# Side-chain swaps in a minibinder against an Acidobacteriota response regulatory domain-containing protein

Target, a response regulatory domain-containing protein from Acidobacteriota: MKPLNVVIAQRECKTAETLARDLQNHFKMIAVARDLEEMRRTVPKHRADVAIIDLEAASLIEVDQLRREYPELTIVCTHRLADEGMWQAALSSGAQDCCHPSDVRSIVLAASRTQVMSRTTAA

Starting binder, 72 residues: SEAEENATEEEVEEAWRLMQELLALFVAYVKSGRSKGLKKKIRAFIKKNRKKLSRFSYDRRQIARILRFVNQ

Co-folded model of the target and the binder:
């Protein structure tokens, strides 16, 4: 389990519930937002480290804006056609990766690469 | 893999930093309209850091995507 707070923005409720369930054992906290407006409030409310944003729920322009607003937020995009063109466009907008929403392993790995700028030395 | 599972926190963090630098070069390459200079920098960066970047399967996959894109 990673000590990371995650917010999911997904337009389709069933997909959001499935993804949240699949991620539940990997992260400290998972919150679901139905759209980007709710996500913008949810990010500070839950001190989100990671936003997983479906590109059918938000545009790449909105991803770029969110990244600029929260420079320490790790953004992972999802799309059902997460081809290399979509991947490159997402990266250009400030995302860490673009994955198929069912590709839980890739989503976890991309999200887990979030910045940990300081570390307390373990005993 | 075994190499991934045996990585220290410091080794994971360094690979992450290197991948972030590589992704920044790649994004700059894309935004430049495929600058030949940036393509060379990307290839040199991967070669220089191959051992650390090749340790984790996630990073190897991202490098493969980058190389496919720049070698078009």
């Amino acid at each position: 389990m990673k000590p990371l707070n995650v917010v999911i923005a997904q337009r389709e409720c069933k997909t959001a519930e499935t993804l949240a369930r699949d991620l539940q054992n990997h992260f400290k906290m998972i919150a679901v937002a139905r759209d980007l407006e709710e996500m913008r409030r949810t990010v500070p409310k839950h001190r989100a480290d990671v936003a997983i944003i479906d590109l059918e729920a938000a545009s790449l322009i909105e991803v770029d804006q969110l990244r600029r607003e929260y420079p320490e937020l790790t953004i992972v995009c999802t799309h059902r056609l997460a081809d290399e063109g979509m991947w490159q466009a997402a990266l250009s907008s400030g995302a860490q990766d673009c994955c198929h929403p069912s590709d839980v392993r890739s989503i976890v790995l991309a999200a887990s690469r979030t910045q940990v700028m300081s570390r307390t030395t373990a005993a | 893999s075994e190499a991934e599972e045996n990585a220290t926190e410091e080794e994971v963090e360094e690979a992450w930093r290197l991948m972030q630098e590589l992704l920044a070069l790649f994004v700059a390459y894309v935004k430049s309209g495929r600058s030949k200079g940036l393509k060379k920098k990307i290839r040199a960066f991967i070669k220089k850091n191959r051992k650390k970047l090749s340790r984790f399967s996630y990073d190897r996959r991202q490098i493969a995507r980058i190389l496919r894109f720049v070698n078009q």

The target site combines helical residues, including Glu84, Trp87, Gln88, Leu91, Ser92, Ser106, Leu109 and Ala110, with loop residues such as Gln96, Asp97 and Arg113. The binder meets it with helices 2 and 4. Nothing is measured here: all structures and effects on binding are model predictions.

Each trial is compared with the parent sequence, the best design so far. Swapped residues belong to the binder.

## Trial 1: Glu13Met

Glu13, in helix 2, only grazes target Val116. With methionine there, predicted affinity is essentially unchanged. Met13 brushes target Thr114, the pose shifts, and binder Trp16 loses contact with target Met117. The position appears peripheral, and the parent sequence stays.

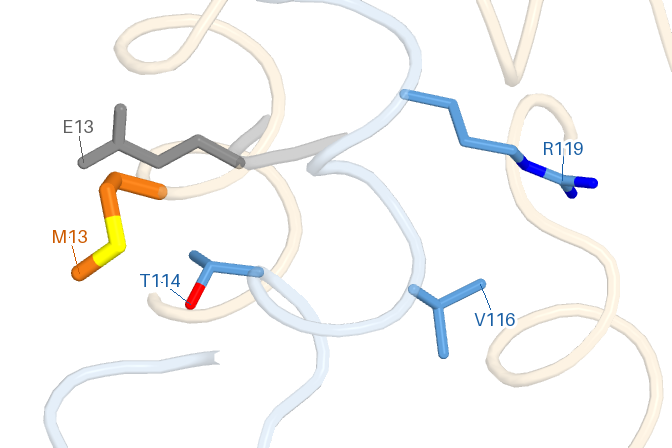
Glu13Met near target Thr114, Val116 and Arg119, with the old side chain gray, the new one orange and target residues blue. Dashes in these pictures mark polar contacts in a single prediction; the text counts only contacts that most of the models share.

## Trial 2: Lys31Thr and Tyr58Leu

Lys31, in helix 2, lightly touches target Ser92. Tyr58, in helix 4, hydrogen-bonds to target Asp97 and packs against Leu109 and Ala110. The modelled interaction gets much weaker, and no reliable pose emerges. Leucine cannot supply tyrosine's hydrogen bond, but either swap could be responsible.

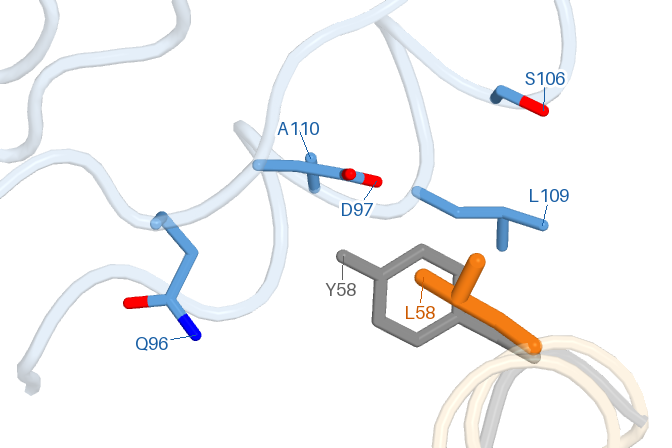
Tyr58Leu, overlaid on the parent's pose, with target Asp97, Leu109 and Ala110.

## Trial 3: Phe26Lys and Arg65Gly

Phe26, in helix 2, rests on target Trp87, Gln88 and Leu91. Arg65, in helix 4, lies against Trp87 and forms a salt bridge with target Asp97. Predicted affinity decreases sharply, leaving the binder's placement uncertain. A charge on a largely nonpolar patch and a helix-loosening glycine are both plausible causes.

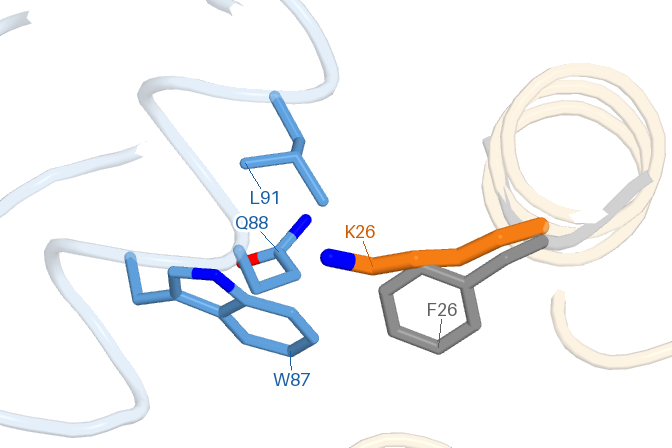
Phe26Lys, overlaid on the parent's pose, with target Trp87, Gln88 and Leu91.

## Trial 4: Arg65Val

Arg65 alone is swapped, at its position against target Trp87 and Asp97. The variant is far inferior by the score and has no dependable pose. Short, branched valine probably lacks the reach and charge to serve both partners.

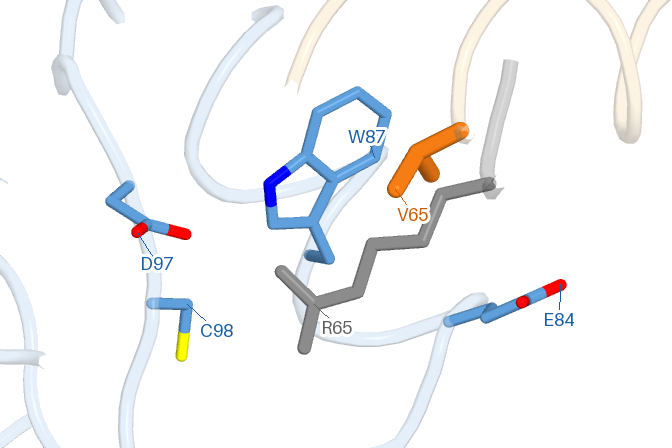
Arg65Val with target Glu84, Trp87 and Asp97.

## Trial 5: Arg65Ala

Alanine replaces the same arginine that spans target Trp87 and Asp97. The modelled interaction gets far weaker, again without a trustworthy pose. Since alanine suits helices well, the loss likely reflects the missing side chain more than a disturbed backbone.

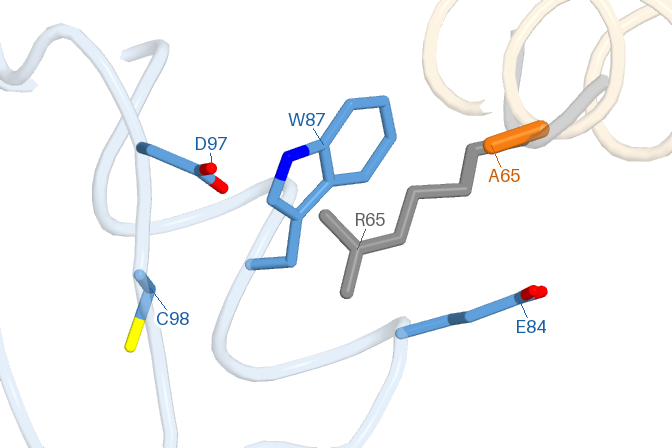
Arg65Ala, overlaid on the parent's pose, with target Trp87 and Asp97.

## Trial 6: Val27Leu and Arg61Asn

Val27, in helix 2, sits against target Leu91 and Ser92, while Arg61, in helix 4, hydrogen-bonds to target Ser106. Predicted affinity decreases. Leu27 keeps only Leu91, and the shorter Asn61 makes no lasting contact. Both positions lose something, so neither can be singled out.

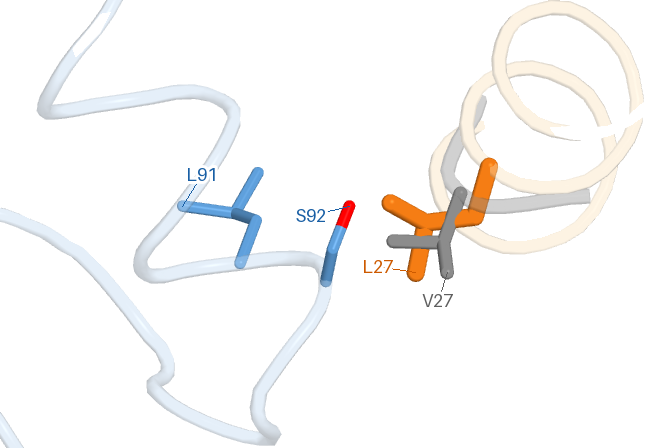
Val27Leu with target Leu91 and Ser92.

## Trial 7: Arg65Phe

An aromatic ring takes the place of Arg65, the partner of target Trp87 and Asp97. By the score, the result is far inferior, and the model cannot place the binder with confidence. Phenylalanine could in principle stack on tryptophan, so bulk alone seems no substitute for a flexible, positively charged side chain.

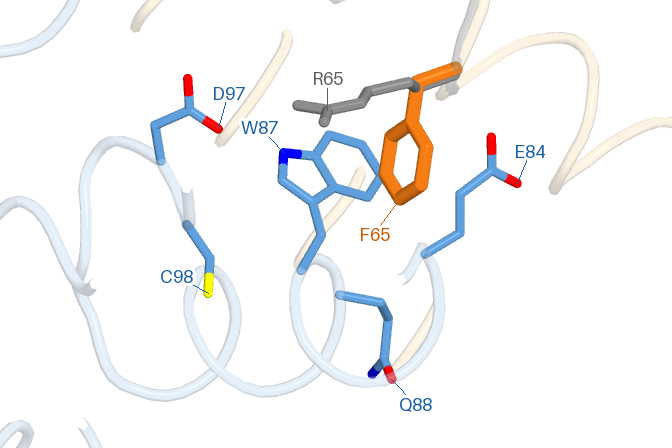
Arg65Phe, overlaid on the parent's pose, with target Glu84, Trp87 and Asp97.

## Trial 8: Phe56Leu and Arg65Leu

Phe56, in a binder loop, skims target Arg113, and Arg65 contacts target Trp87 and Asp97. Predicted affinity decreases steeply. Leu56 still skims Arg113. Leu65 packs against target Glu84 and Trp87 but forms no salt bridge, and binder Arg61 loses its bond to target Ser106. This fits a need for charge at position 65, although the loop swap may contribute.

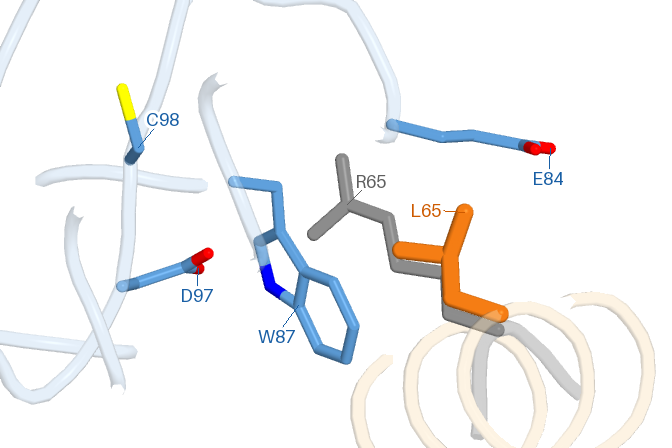
Arg65Leu with target Glu84, Trp87 and Asp97.

## Trial 9: Tyr58His

Tyr58 bonds to target Asp97 and covers Leu109 and Ala110. With histidine, the modelled interaction gets weaker. His58 keeps those contacts and adds target Ser106, while binder Gln62 gains hydrogen bonds to target Trp87 and the Gln96 backbone. The contacts do not explain the decline; perhaps the smaller, more polar ring suits the nonpolar patch less well.

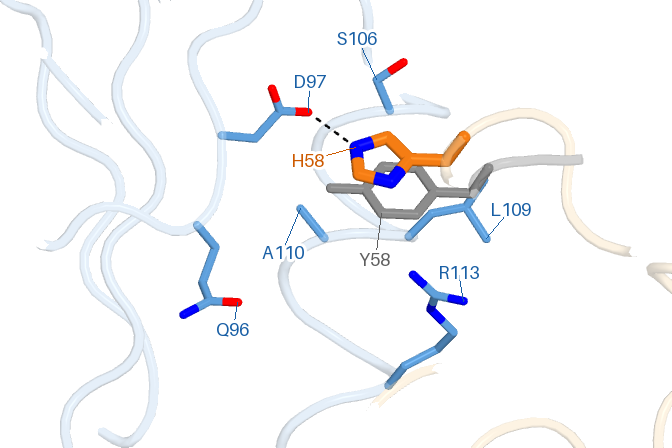
Tyr58His with target Asp97, Ser106, Leu109 and Ala110.

## Trial 10: Glu13Trp

Tryptophan replaces Glu13, which just reaches target Val116. The variant is level with the parent sequence by the score and is not kept. Trp13 finds no stable partner, again suggesting that this position lies outside the working interface.

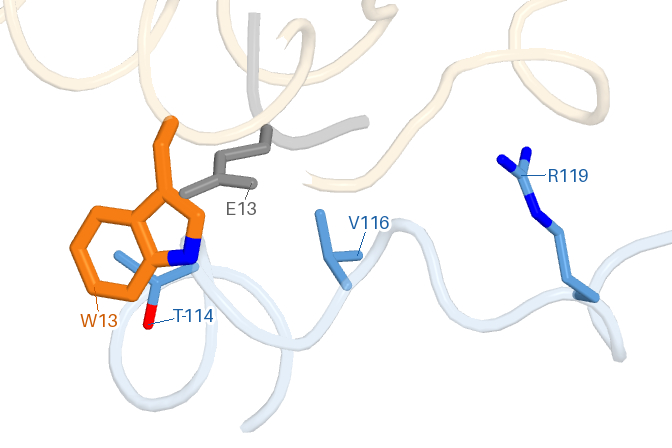
Glu13Trp near target Thr114, Val116 and Arg119.

## Trial 11: Gln62Glu

Gln62, in helix 4, makes glancing contact with target Trp87, Gln96 and Asp97. A large decrease in predicted affinity follows, and the pose becomes unreliable. Glutamate has nearly the same shape as glutamine, so the likely problem is a negative charge beside Asp97, along with the loss of a hydrogen-bond donor.

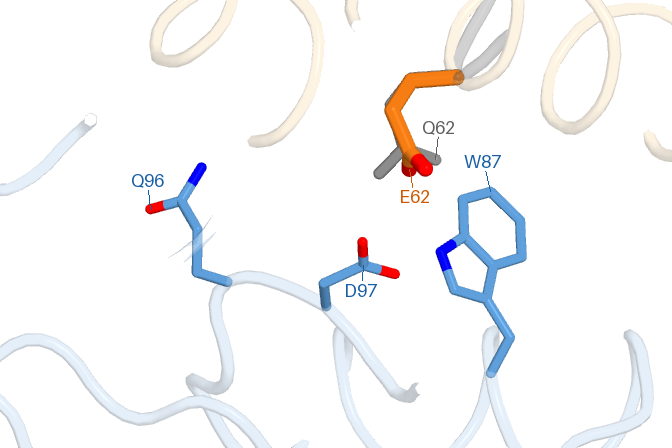
Gln62Glu, overlaid on the parent's pose, with target Trp87, Gln96 and Asp97.

## Trial 12: Lys31Glu

The charge is reversed at Lys31, which has only marginal contact with target Ser92. The modelled interaction gets much weaker, with no well-defined pose. So slight a contact cannot account for this, though longer-range electrostatics or an effect on the binder's fold might.

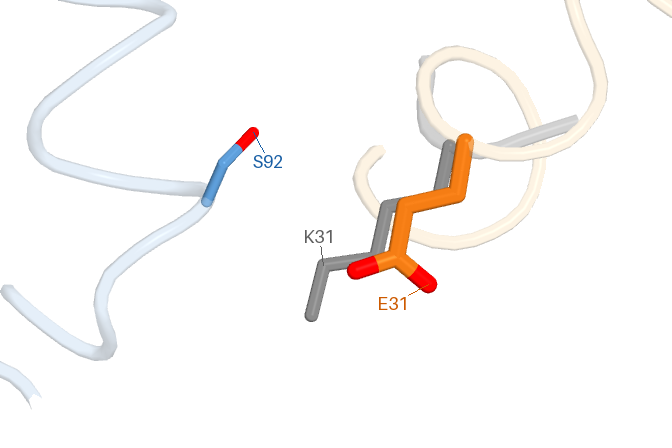
Lys31Glu with target Ser92.

## Trial 13: Phe26Met

Methionine replaces Phe26, whose ring lies across target Trp87, Gln88 and Leu91. This design is far inferior by the score. Met26 retains only Trp87, suggesting that a slender nonpolar chain cannot cover the patch as a broad ring does.

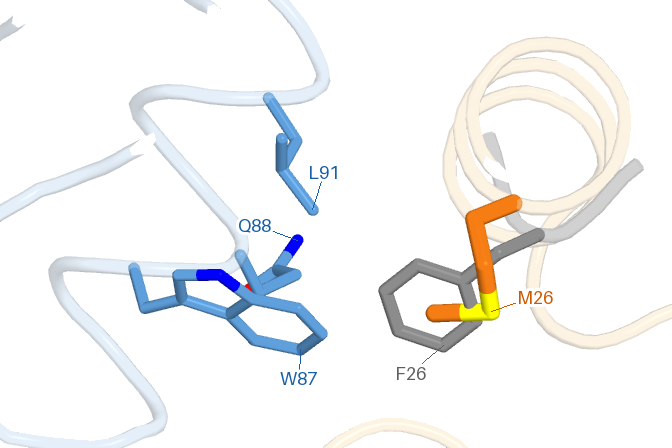
Phe26Met with target Trp87, Gln88 and Leu91.

## Trial 14: Leu23Lys and Asp59Trp

Leu23, in helix 2, brushes target Leu91 and Gln96. Asp59, in helix 4, forms a salt bridge with target Arg113. Predicted affinity increases, and this variant becomes the parent sequence.

Lys23 packs against Leu91 and hydrogen-bonds to the Gln96 backbone, while Trp59 has no consistent contact. Binder Gln62 gains a bond to target Asp97, but the binder's Trp16 and Arg61 lose target Met117 and Ser106, respectively. Lysine's nonpolar stem and polar tip plausibly suit this spot, although neither swap is tested alone.

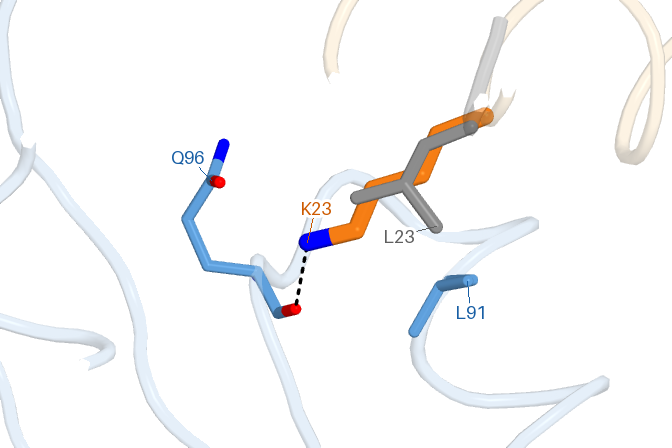
Leu23Lys with target Leu91 and Gln96.

## Trial 15: Met19Leu

Met19, in helix 2, has no regular contact with the target. With leucine, the modelled interaction gets weaker. Leu19 makes no such contact either, but binder Arg65 gains a salt bridge with target Glu84 and binder Gln62 stops packing against target Trp87. The effect is presumably indirect, perhaps through packing within the binder.

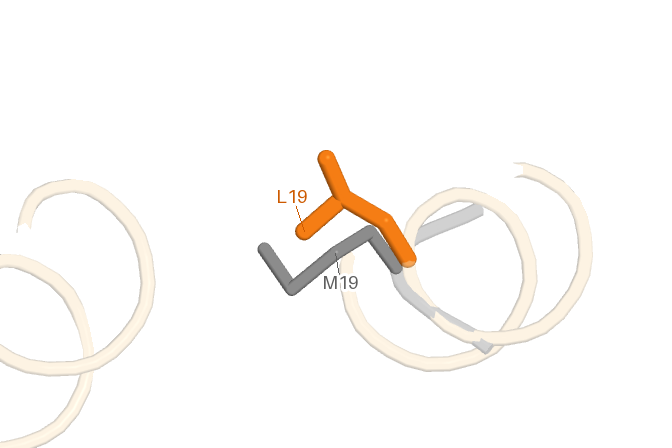
Met19Leu, with no target residue close enough to be drawn.

## Trial 16: Phe69Leu

In the starting complex, Phe69 of helix 4 rests against target Gln88. The leucine variant is superior by the score and becomes the parent sequence. Leu69 packs against target Glu84 and Trp87, and binder Arg65 now also lies against Glu84. The smaller side chain may let this helix settle more closely, apparently outweighing a new like-charge approach between binder Arg61 and target Arg105.

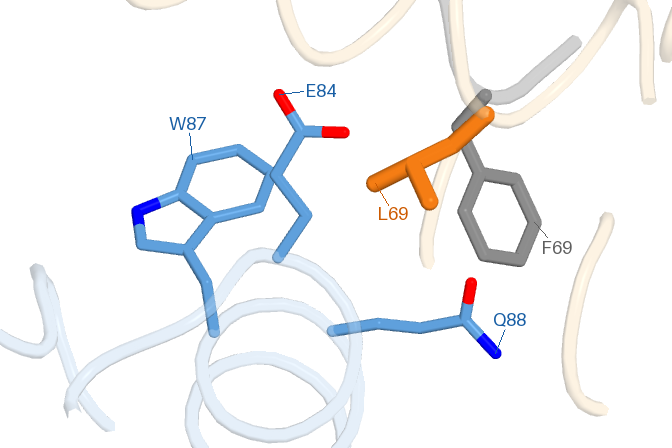
Phe69Leu with target Glu84, Trp87 and Gln88.

## Trial 17: Phe26Tyr and Phe56Met

In the current parent sequence, Phe26 contacts target Trp87 and Gln88, and Phe56 lies on target Gln115 and Val116. Predicted affinity decreases greatly.

Tyr26 keeps its packing and adds a hydrogen bond to Gln88, but Met56 merely grazes target Leu109. The pose shifts, with binder Trp59 leaving target Gln115 and binder Leu69 leaving target Glu84. The lost packing probably outweighs the new bond, though either swap could drive the shift.

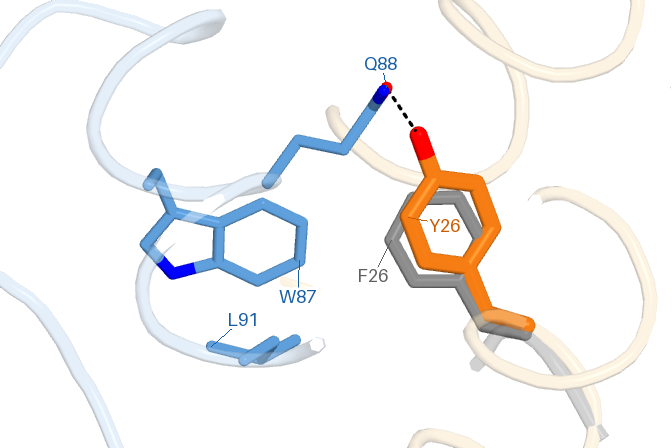
Phe26Tyr with target Trp87, Gln88 and Leu91.

## Trial 18: Lys31Met and Arg68Gln

Lys31 sits at the edge of target Ser92, and Arg68, in helix 4, forms a salt bridge with target Glu84. The pair is inferior by the score. Met31 packs against Ser92, whereas Gln68 scarcely reaches Glu84. The lost salt bridge is a likely cost, but both swaps remove a positive charge and their effects cannot be separated.

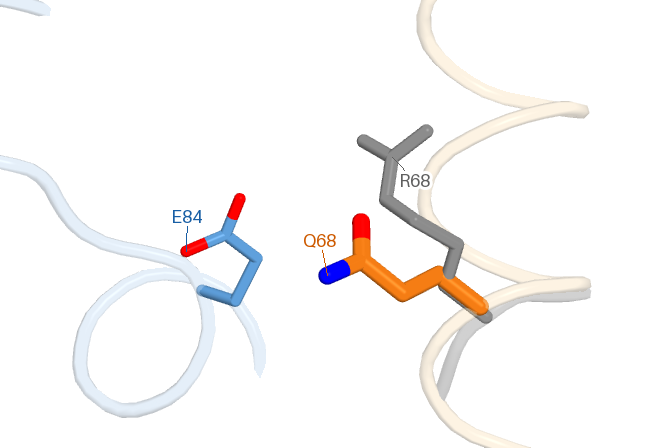
Arg68Gln with target Glu84.

## Trial 19: Asn6His

Asn6, in helix 1, makes no persistent contact with the target. Predicted affinity holds about steady with histidine. His6 is equally uninvolved, which probably explains the result, and the parent sequence stays.

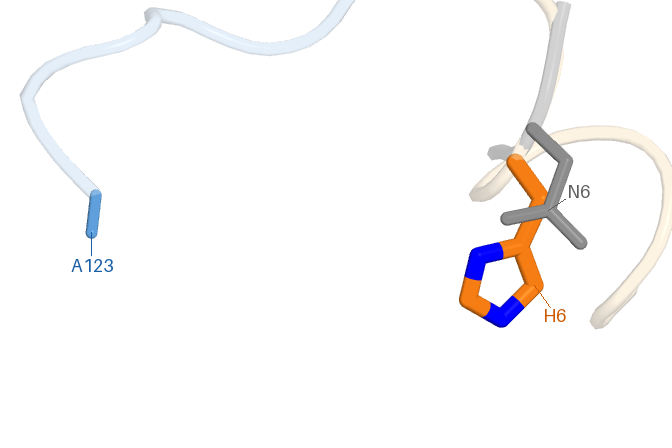
Asn6His with target Ala123.

## The resulting design

The best design carries Leu23Lys, Asp59Trp and Phe69Leu. It is far superior to the start by the score, and its interface is modelled with confidence.

Final sequence: SEAEENATEEEVEEAWRLMQELKALFVAYVKSGRSKGLKKKIRAFIKKNRKKLSRFSYWRRQIARILRLVNQ

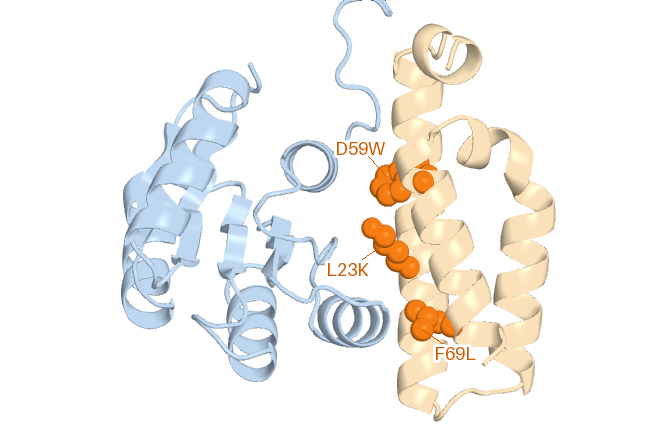
The whole final complex, with the target pale blue, the binder pale orange and side chains that differ from the start as orange spheres.

## What this target wants from a binder

The predictions favor close packing around target Trp87, Gln88 and Leu91. Binder Phe26, Val27, Val30, Ile66 and Leu69 supply it, with a ring preferred to methionine at 26 and leucine preferred to phenylalanine at 69. Tyr58 covers target Leu109 and Ala110 while bonding to Asp97, and Phe56 and Trp59 lie against the loop at target Gln115.

Near target Glu84, Gln96 and Asp97, the predictions favor hydrogen-bond donors and long, positive side chains: binder Gln20, Lys23, Gln62, Arg65 and Arg68. Arginine outperforms every replacement tried at 65, although in the final model it packs against Glu84 and Trp87 without its original salt bridge. Support for Lys23, Trp59 and Arg68 comes from paired swaps, and Gln20, Val30 and Ile66 are untested.

The swaps to avoid, by these predictions, are glutamate at 31 or 62, uncharged residues at 65, histidine at 58 and leucine at 19, while positions 6 and 13 offer little to gain.